The target was a pyridoxamine 5'-phosphate oxidase family protein from Propionibacteriaceae.

Target sequence: MSDTDKSPEGRAPEERAPEESGRFSALAVDECLELLRTHQIGRIGWQGSEGPTILPVTYLVHAGRVLFRTSADGVLAELERGGEVAFEVDDFDLDTQTGWSVVVRGGAAAPVDLRDVPGGLPEPWAGGARDQVICLSIERITGRIVSRGD

Starting binder sequence: MSEKDRKSLEIMEQAMKDLREIAKNSPELAEMVKSVLNNPYVKGLMAAGNLSAARMLAFYLARLRLQFKDKKARKEWKRVVAKLIGKVIDLDQ

Computed backbone of the complex, before any changes:
């Protein structure tokens, strides 16, 4: 009576179709945070006034937040208006096709108090108008390891 | 101790053996391997010996590829690291 209910579910009939190539594994939150803290270059992404926008930045982690400076005009205002933004860090080796990536999601804003800004905050790569400090809260963090060619 | 932890430690120990082997191939590799083996962070990861430690070891070693000046030494280093990363991913199924 219940014999048919115990079927190994999921063995798709076209199982012959090979499933090979690239592999990945999810990183735990603490692993993601460690990678974030030990790296210096990332990309912040948001819905800008002219569409989806990505800006590479140098950053650091301070008091559980991502901090960076930018000289690009209007970025802070767009980030504050747009709600949740994404921030991505990775290290990928094309020769071996292995690496990892971490994505942070959260709100971005100016710091509440400039004394909360650490003295070692990196200078932006692109020059411009007056630098603005941006503080990204880490509301969600996910990450993965990738490897290709097993 | 879980089976996954035992396998993680075995993978980490094999990576250390692989590093010792390539250390014989050049002074730059020898110096880097000596630095890794004496590093308290690496010793801590080896002592923890679990999947997360194996992953963090792999990423730590991967980052060091950026310090090599000689391309041949760098390639040998990257080969050992890529093997370690692959084994860590395989273990997670």
């Amino acid at each position: 009576m219940s014999d048919t209910d115990k079927s190994p579910e999921g063995r798709a009939p076209e199982e012959r179709a090979p499933e090979e190539s690239g592999r990945f594994s999810a990183l735990a939150v603490d692993e993601c945070l460690e990678l974030l803290r030990t790296h210096q270059i990332g990309r912040i992404g948001w819905q800008g006034s002219e569409g989806p926008t990505i800006l590479p930045v140098t950053y650091l982690v301070h008091a559980g937040r991502v901090l960076f400076r930018t000289s690009a005009d209007g970025v802070l205002a767009e980030l504050e208006r747009g709600g949740e933004v994404a921030f991505e860090v990775d290290d990928f080796d094309l020769d071996t096709q292995t690496g990892w990536s971490v994505v942070v999601r959260g709100g971005a804003a100016a710091p509440v108090d400039l004394r909360d800004v650490p003295g070692g905050l990196p200078e932006p790569w692109a020059g411009g108008a007056r630098d603005q400090v941006i503080c990204l809260s880490i509301e969600r963090i996910t990450g993965r390891i990738v490897s290709r060619g097993d | 101790m879980s089976e996954k932890d035992r396998k993680s430690l075995e993978i980490m120990e094999q990576a250390m053996k692989d590093l010792r082997e390539i250390a014989k191939n050049s002074p730059e590799l020898a110096e880097m391997v000596k630095s890794v083996l004496n590093n308290p962070y690496v010793k801590g990861l080896m002592a923890a010996g679990n999947l997360s430690a194996a992953r963090m070891l792999a990423f730590y070693l991967a980052r060091l590829r950026l310090q090599f000046k000689d391309k041949k030494a760098r390639k040998e280093w990257k080969r050992v690291v890529a093997k370690l990363i692959g084994k860590v991913i395989d273990l997670d199924q």

All structures and binding outcomes described here were predicted by computation, and none was checked by experiment.

The first mutant, R63V, was predicted to bind more weakly than the starting design. Arg63, on the binder's fourth helix, had rested against target His39 and hydrogen-bonded to Gln40 and the backbone of Thr38. Valine only grazed target His39 and Asp91, and a purely hydrophobic side chain may have been a poor match for this polar patch. The starting design remained the current lead.

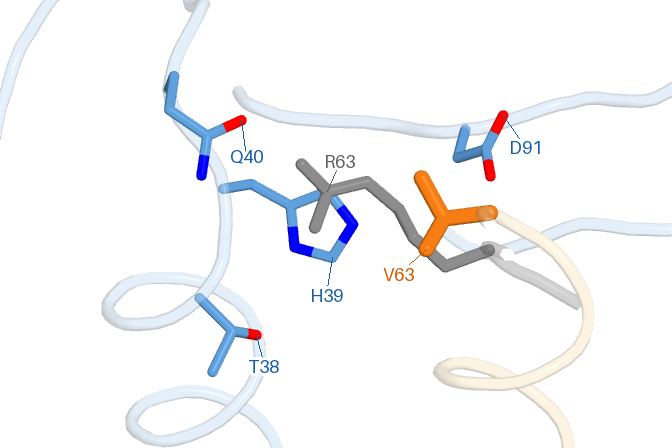
R63V beside target Thr38, His39, Gln40 and Asp91, with the old side chain in gray, the new one in orange and the target's residues in blue. The close-ups each come from a single predicted structure, whose polar contacts are dashed; the text follows the consensus of the predictions, so the two can differ.

I89P, on the fifth helix, was strongly disfavored by the calculation. Ile89 had nestled against target Arg23 and the strand residues Ile145, Val146 and Ser147, whereas the mutant could not be placed reliably on the target. Proline lacks the amide hydrogen that a helix needs, so it probably distorted the backbone as well as removing that packing.

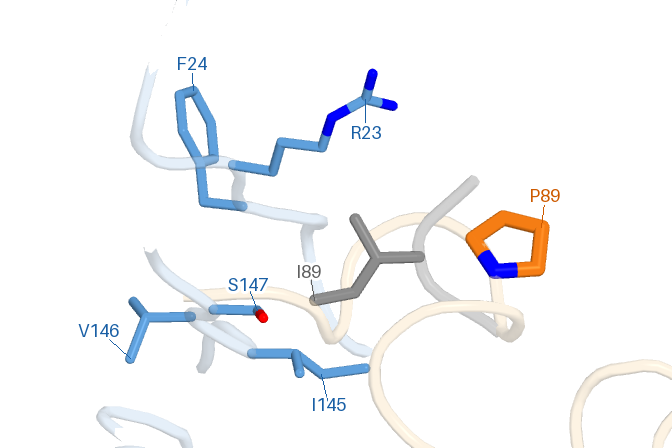
I89P superimposed on the earlier pose, with target Arg23, Phe24, Ile145, Val146 and Ser147.

With K78F, predicted binding was reduced. Lys78, also on the fifth helix, had formed salt bridges with target Asp93 and Asp95. The phenyl ring lay against target Asp93 and Thr96, but that contact apparently could not replace a positive charge beside an acidic stretch.

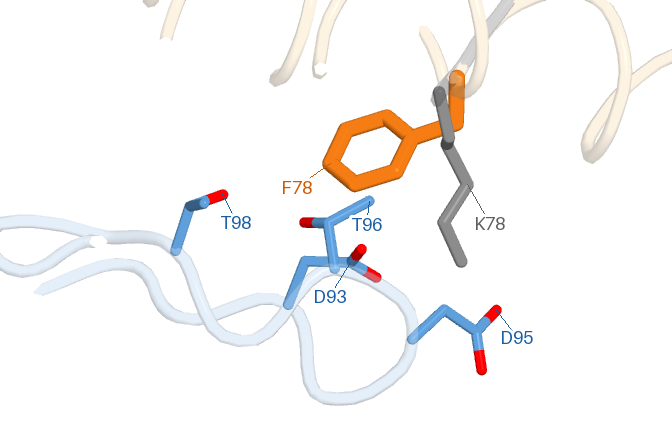
K78F near target Asp93, Asp95, Thr96 and Thr98.

The I89W mutant was inferior by the score. Tryptophan still met target Ile145 and Ser147 but gave up the isoleucine's contacts with Arg23 and Val146. Binder Asp90 also lost its salt bridge to target Arg23, and binder Phe59 its contact with target Leu27, suggesting that the bulky indole unsettled the fit beyond its own site.

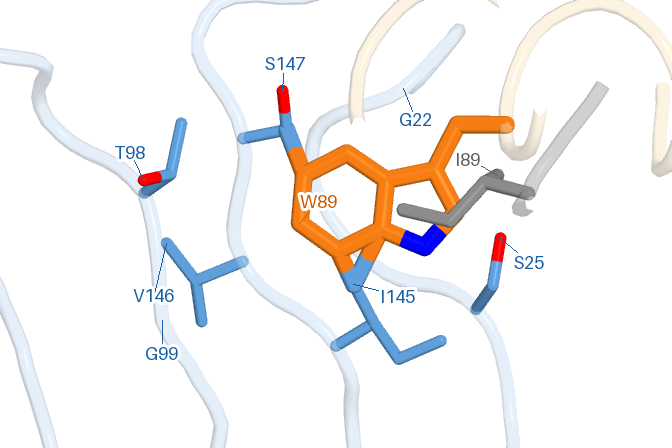
I89W among target Ser25, Thr98, Ile145, Val146 and Ser147.

R63T left predicted binding essentially unchanged and was not kept. Threonine leaned on target His39 without reproducing the arginine's hydrogen bonds to Thr38 and Gln40, so those bonds seemed dispensable. Since threonine is close to valine in shape, its hydroxyl may have made it more comfortable in these polar surroundings.

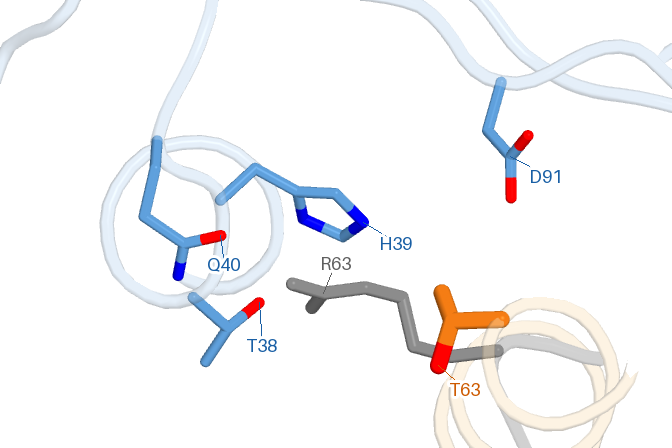
R63T with target Thr38, His39, Gln40 and Asp91.

By the model, R63I was less likely to bind than the current lead. Isoleucine, like threonine, kept the contact with target His39 and lost the hydrogen bonds, while binder Arg55 picked up a contact with target Leu27. The contacts alone did not explain the different outcomes, though the pattern fitted a preference for a polar residue at position 63.

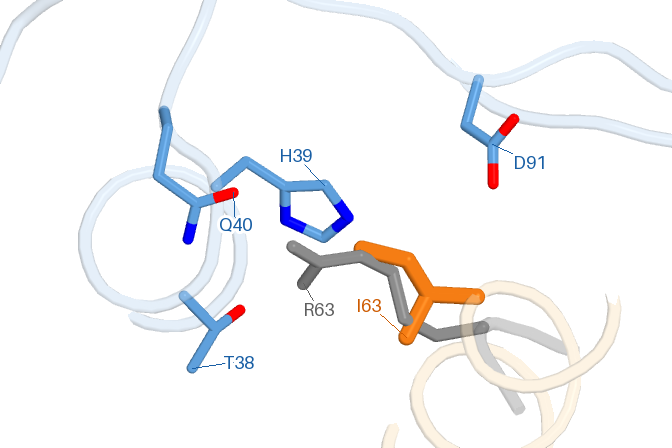
R63I facing target Thr38, His39, Gln40 and Asp91.

F59D, on the fourth helix, was predicted to bind far more weakly. Phe59 had occupied a hydrophobic patch formed by target Leu27, Leu35, Trp100 and Ile145, and with aspartate no convincing complex emerged. The likely reason was the cost of stripping water from a carboxylate and burying it among nonpolar side chains.

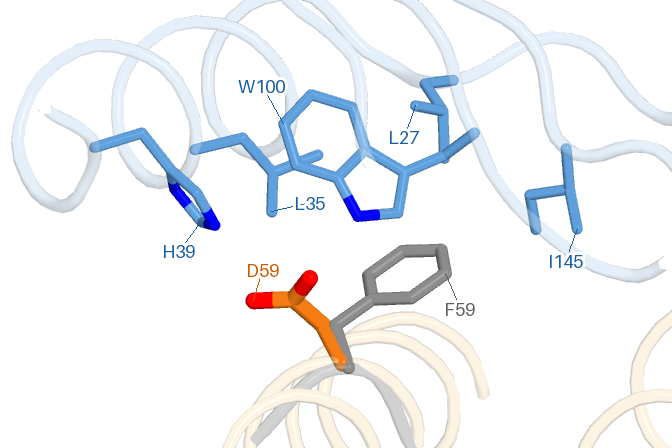
F59D overlaid on the earlier pose, with target Leu27, Leu35, Trp100 and Ile145.

F59Y was disfavored by the calculation. Tyrosine stayed against target Trp100 and Ile145 but no longer engaged Leu27 or Leu35, and binder Arg55 lost its hydrogen bond to target Ser25. The patch seemed to accommodate even an added hydroxyl poorly, although the penalty was smaller than for a full charge.

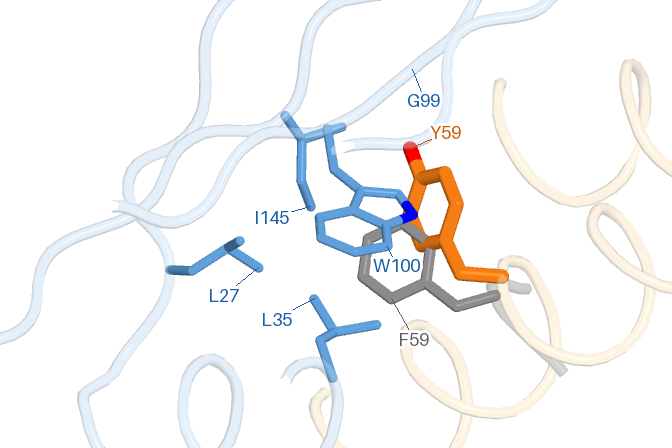
F59Y among target Leu27, Leu35, Trp100 and Ile145.

For R65Y, predicted binding was sharply reduced. From the fourth helix, Arg65 had made salt bridges with target Asp91 and Asp93, and the mutant had no dependable binding mode. As with binder Lys78, a neutral aromatic ring was presumably no substitute for a cation facing these carboxylates.

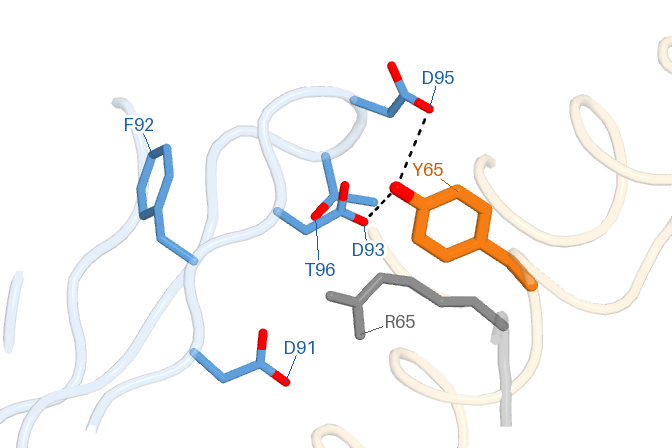
R65Y beside target Asp91, Phe92, Asp93 and Asp95.

M56N was about level with the current lead by the score and was not carried forward. Met56, on the fourth helix, had lain along target Glu31 and Glu34, whereas asparagine merely brushed Glu31. Binder Gln93 gained a hydrogen bond to the backbone of target Phe24, while binder Arg55 and Arg63 lost theirs to target Ser25 and Gln40, respectively. Either these shifts offset one another or the methionine had contributed little.

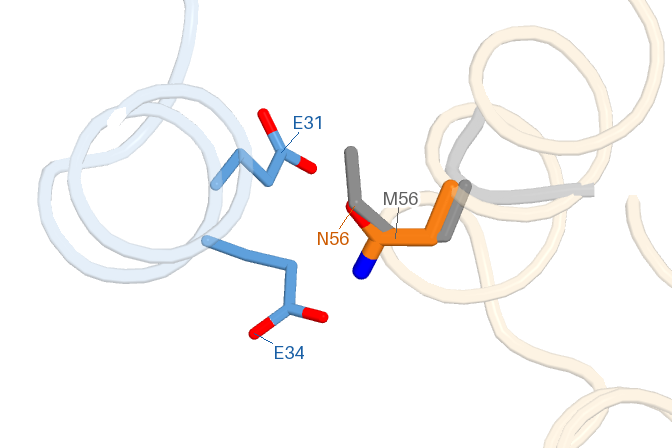
M56N next to target Glu31 and Glu34.

The R55Y mutant was much less likely to bind, by the model. Arg55, on the fourth helix, had paired with target Glu31, hydrogen-bonded to Ser25 and the backbone of Ala26, and touched Ile145. With tyrosine, the binder's position on the target became uncertain, plausibly because a phenol supplies neither the charge nor the spread of donors of a guanidinium group.

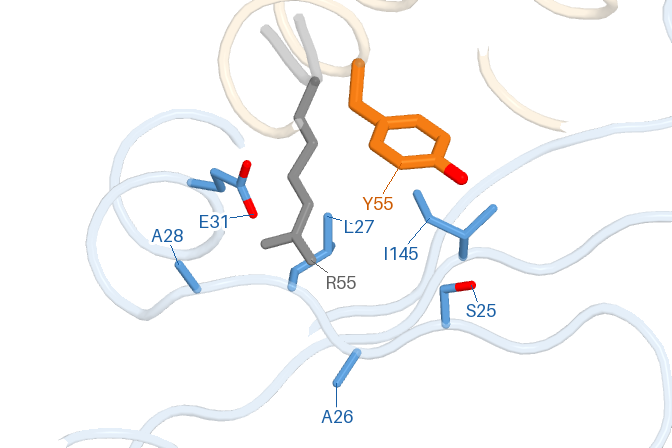
R55Y with target Ser25, Ala26, Glu31 and Ile145.

G86N was predicted to bind more tightly and became the current lead. Gly86, on the fifth helix, had made no consistent contact, but asparagine reached across to hydrogen-bond with target Arg23 and Ser147. These new bonds, to residues already touched by binder Ile89, apparently outweighed the loss of the bond between binder Arg55 and target Ser25.

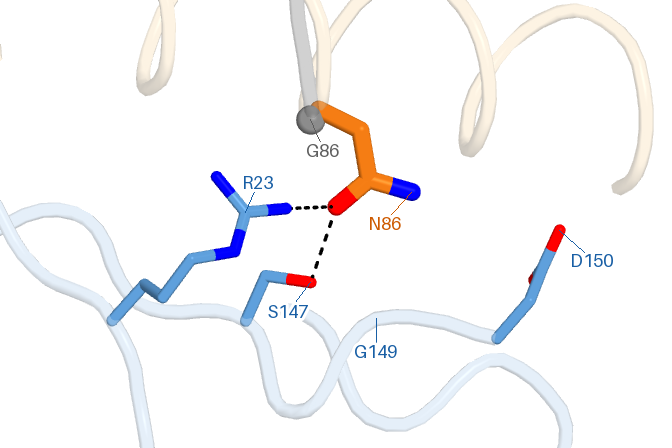
G86N near target Arg23, Ser147, Gly149 and Asp150.

Added to that design, F59M was favored by the calculation, so the current lead now carried G86N+F59M. Methionine retained the contacts with target Leu35, Trp100 and Ile145, though not Leu27. Binder Arg55 regained its hydrogen bond to target Ser25, and binder Ile89 came against target Phe24. A flexible side chain that was still nonpolar may have let both helices settle better. Because methionine and tyrosine both gave up target Leu27, that loss alone was unlikely to explain the tyrosine's result.

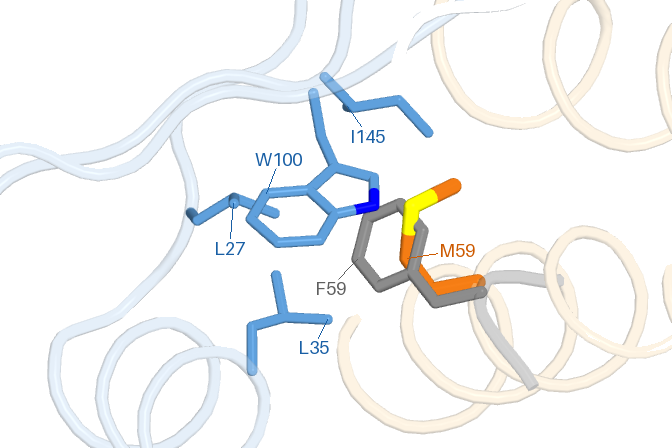
F59M surrounded by target Leu27, Leu35, Trp100 and Ile145.

R55F was far inferior to the current lead by the score. In that design, Arg55 held a salt bridge to target Glu31 and a hydrogen bond to Ser25. Phenylalanine could offer neither, and no trustworthy arrangement of the complex was found. The Ser25 bond had been lost before without a net penalty, which pointed to the missing charge or the rigid ring as the trouble with both aromatic replacements.

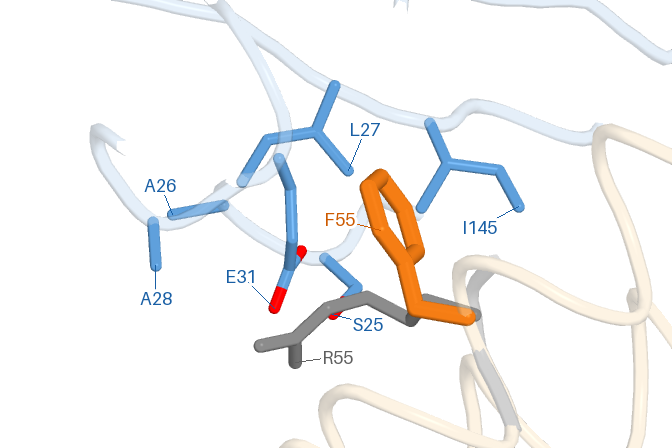
R55F placed on the earlier pose, with target Ser25, Ala26, Glu31 and Ile145.

With L66K, predicted binding stayed about the same, and the change was not retained. Leu66, on the fourth helix, had no persistent contact with the target, while lysine formed a salt bridge to target Asp91. That carboxylate was already paired with binder Arg65, so another partner may have added little.

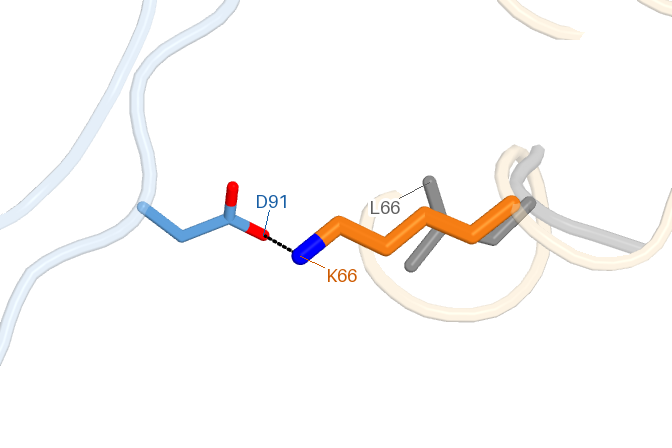
L66K beside target Asp91.

The best design overall was G86N+F59M, which had a confidently modelled interface and was predicted to bind far more tightly than the starting design.

Final binder sequence: MSEKDRKSLEIMEQAMKDLREIAKNSPELAEMVKSVLNNPYVKGLMAAGNLSAARMLAMYLARLRLQFKDKKARKEWKRVVAKLINKVIDLDQ

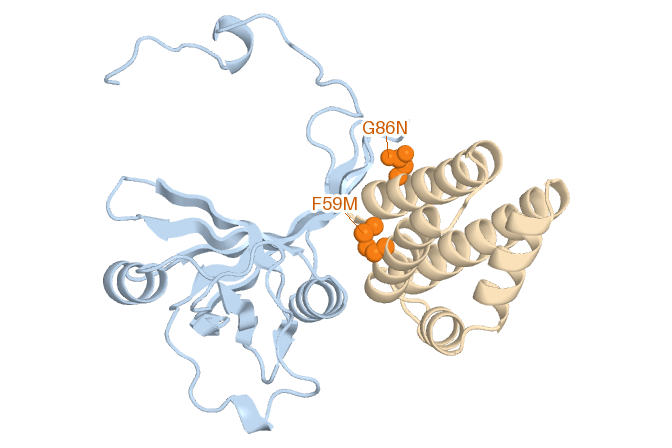
The whole final complex, with the target in pale blue, the binder in pale orange and the changed side chains, Met59 and Asn86, as orange spheres.

Taken together, the predictions favored a binder whose fourth and fifth helices presented a hydrophobic center flanked by positive charges. Position 59 needed a nonpolar side chain against target Leu35, Trp100 and Ile145, with methionine preferred to phenylalanine, and isoleucine was the best residue tried at 89, along the target strand from Ile145 to Ser147. Around them, the calculation favored binder Arg55 opposite target Glu31, binder Arg65 and Lys78 opposite target Asp91, Asp93 and Asp95, and binder Asn86 hydrogen-bonded to target Arg23 and Ser147.

Binder position 63 accepted arginine or threonine, while asparagine at 56 and lysine at 66 were tolerated without benefit. The changes to avoid, by these predictions, were aromatic rings in place of the cations at 55, 65 and 78, a charge or hydroxyl at 59, valine or isoleucine at 63, and proline or tryptophan at 89.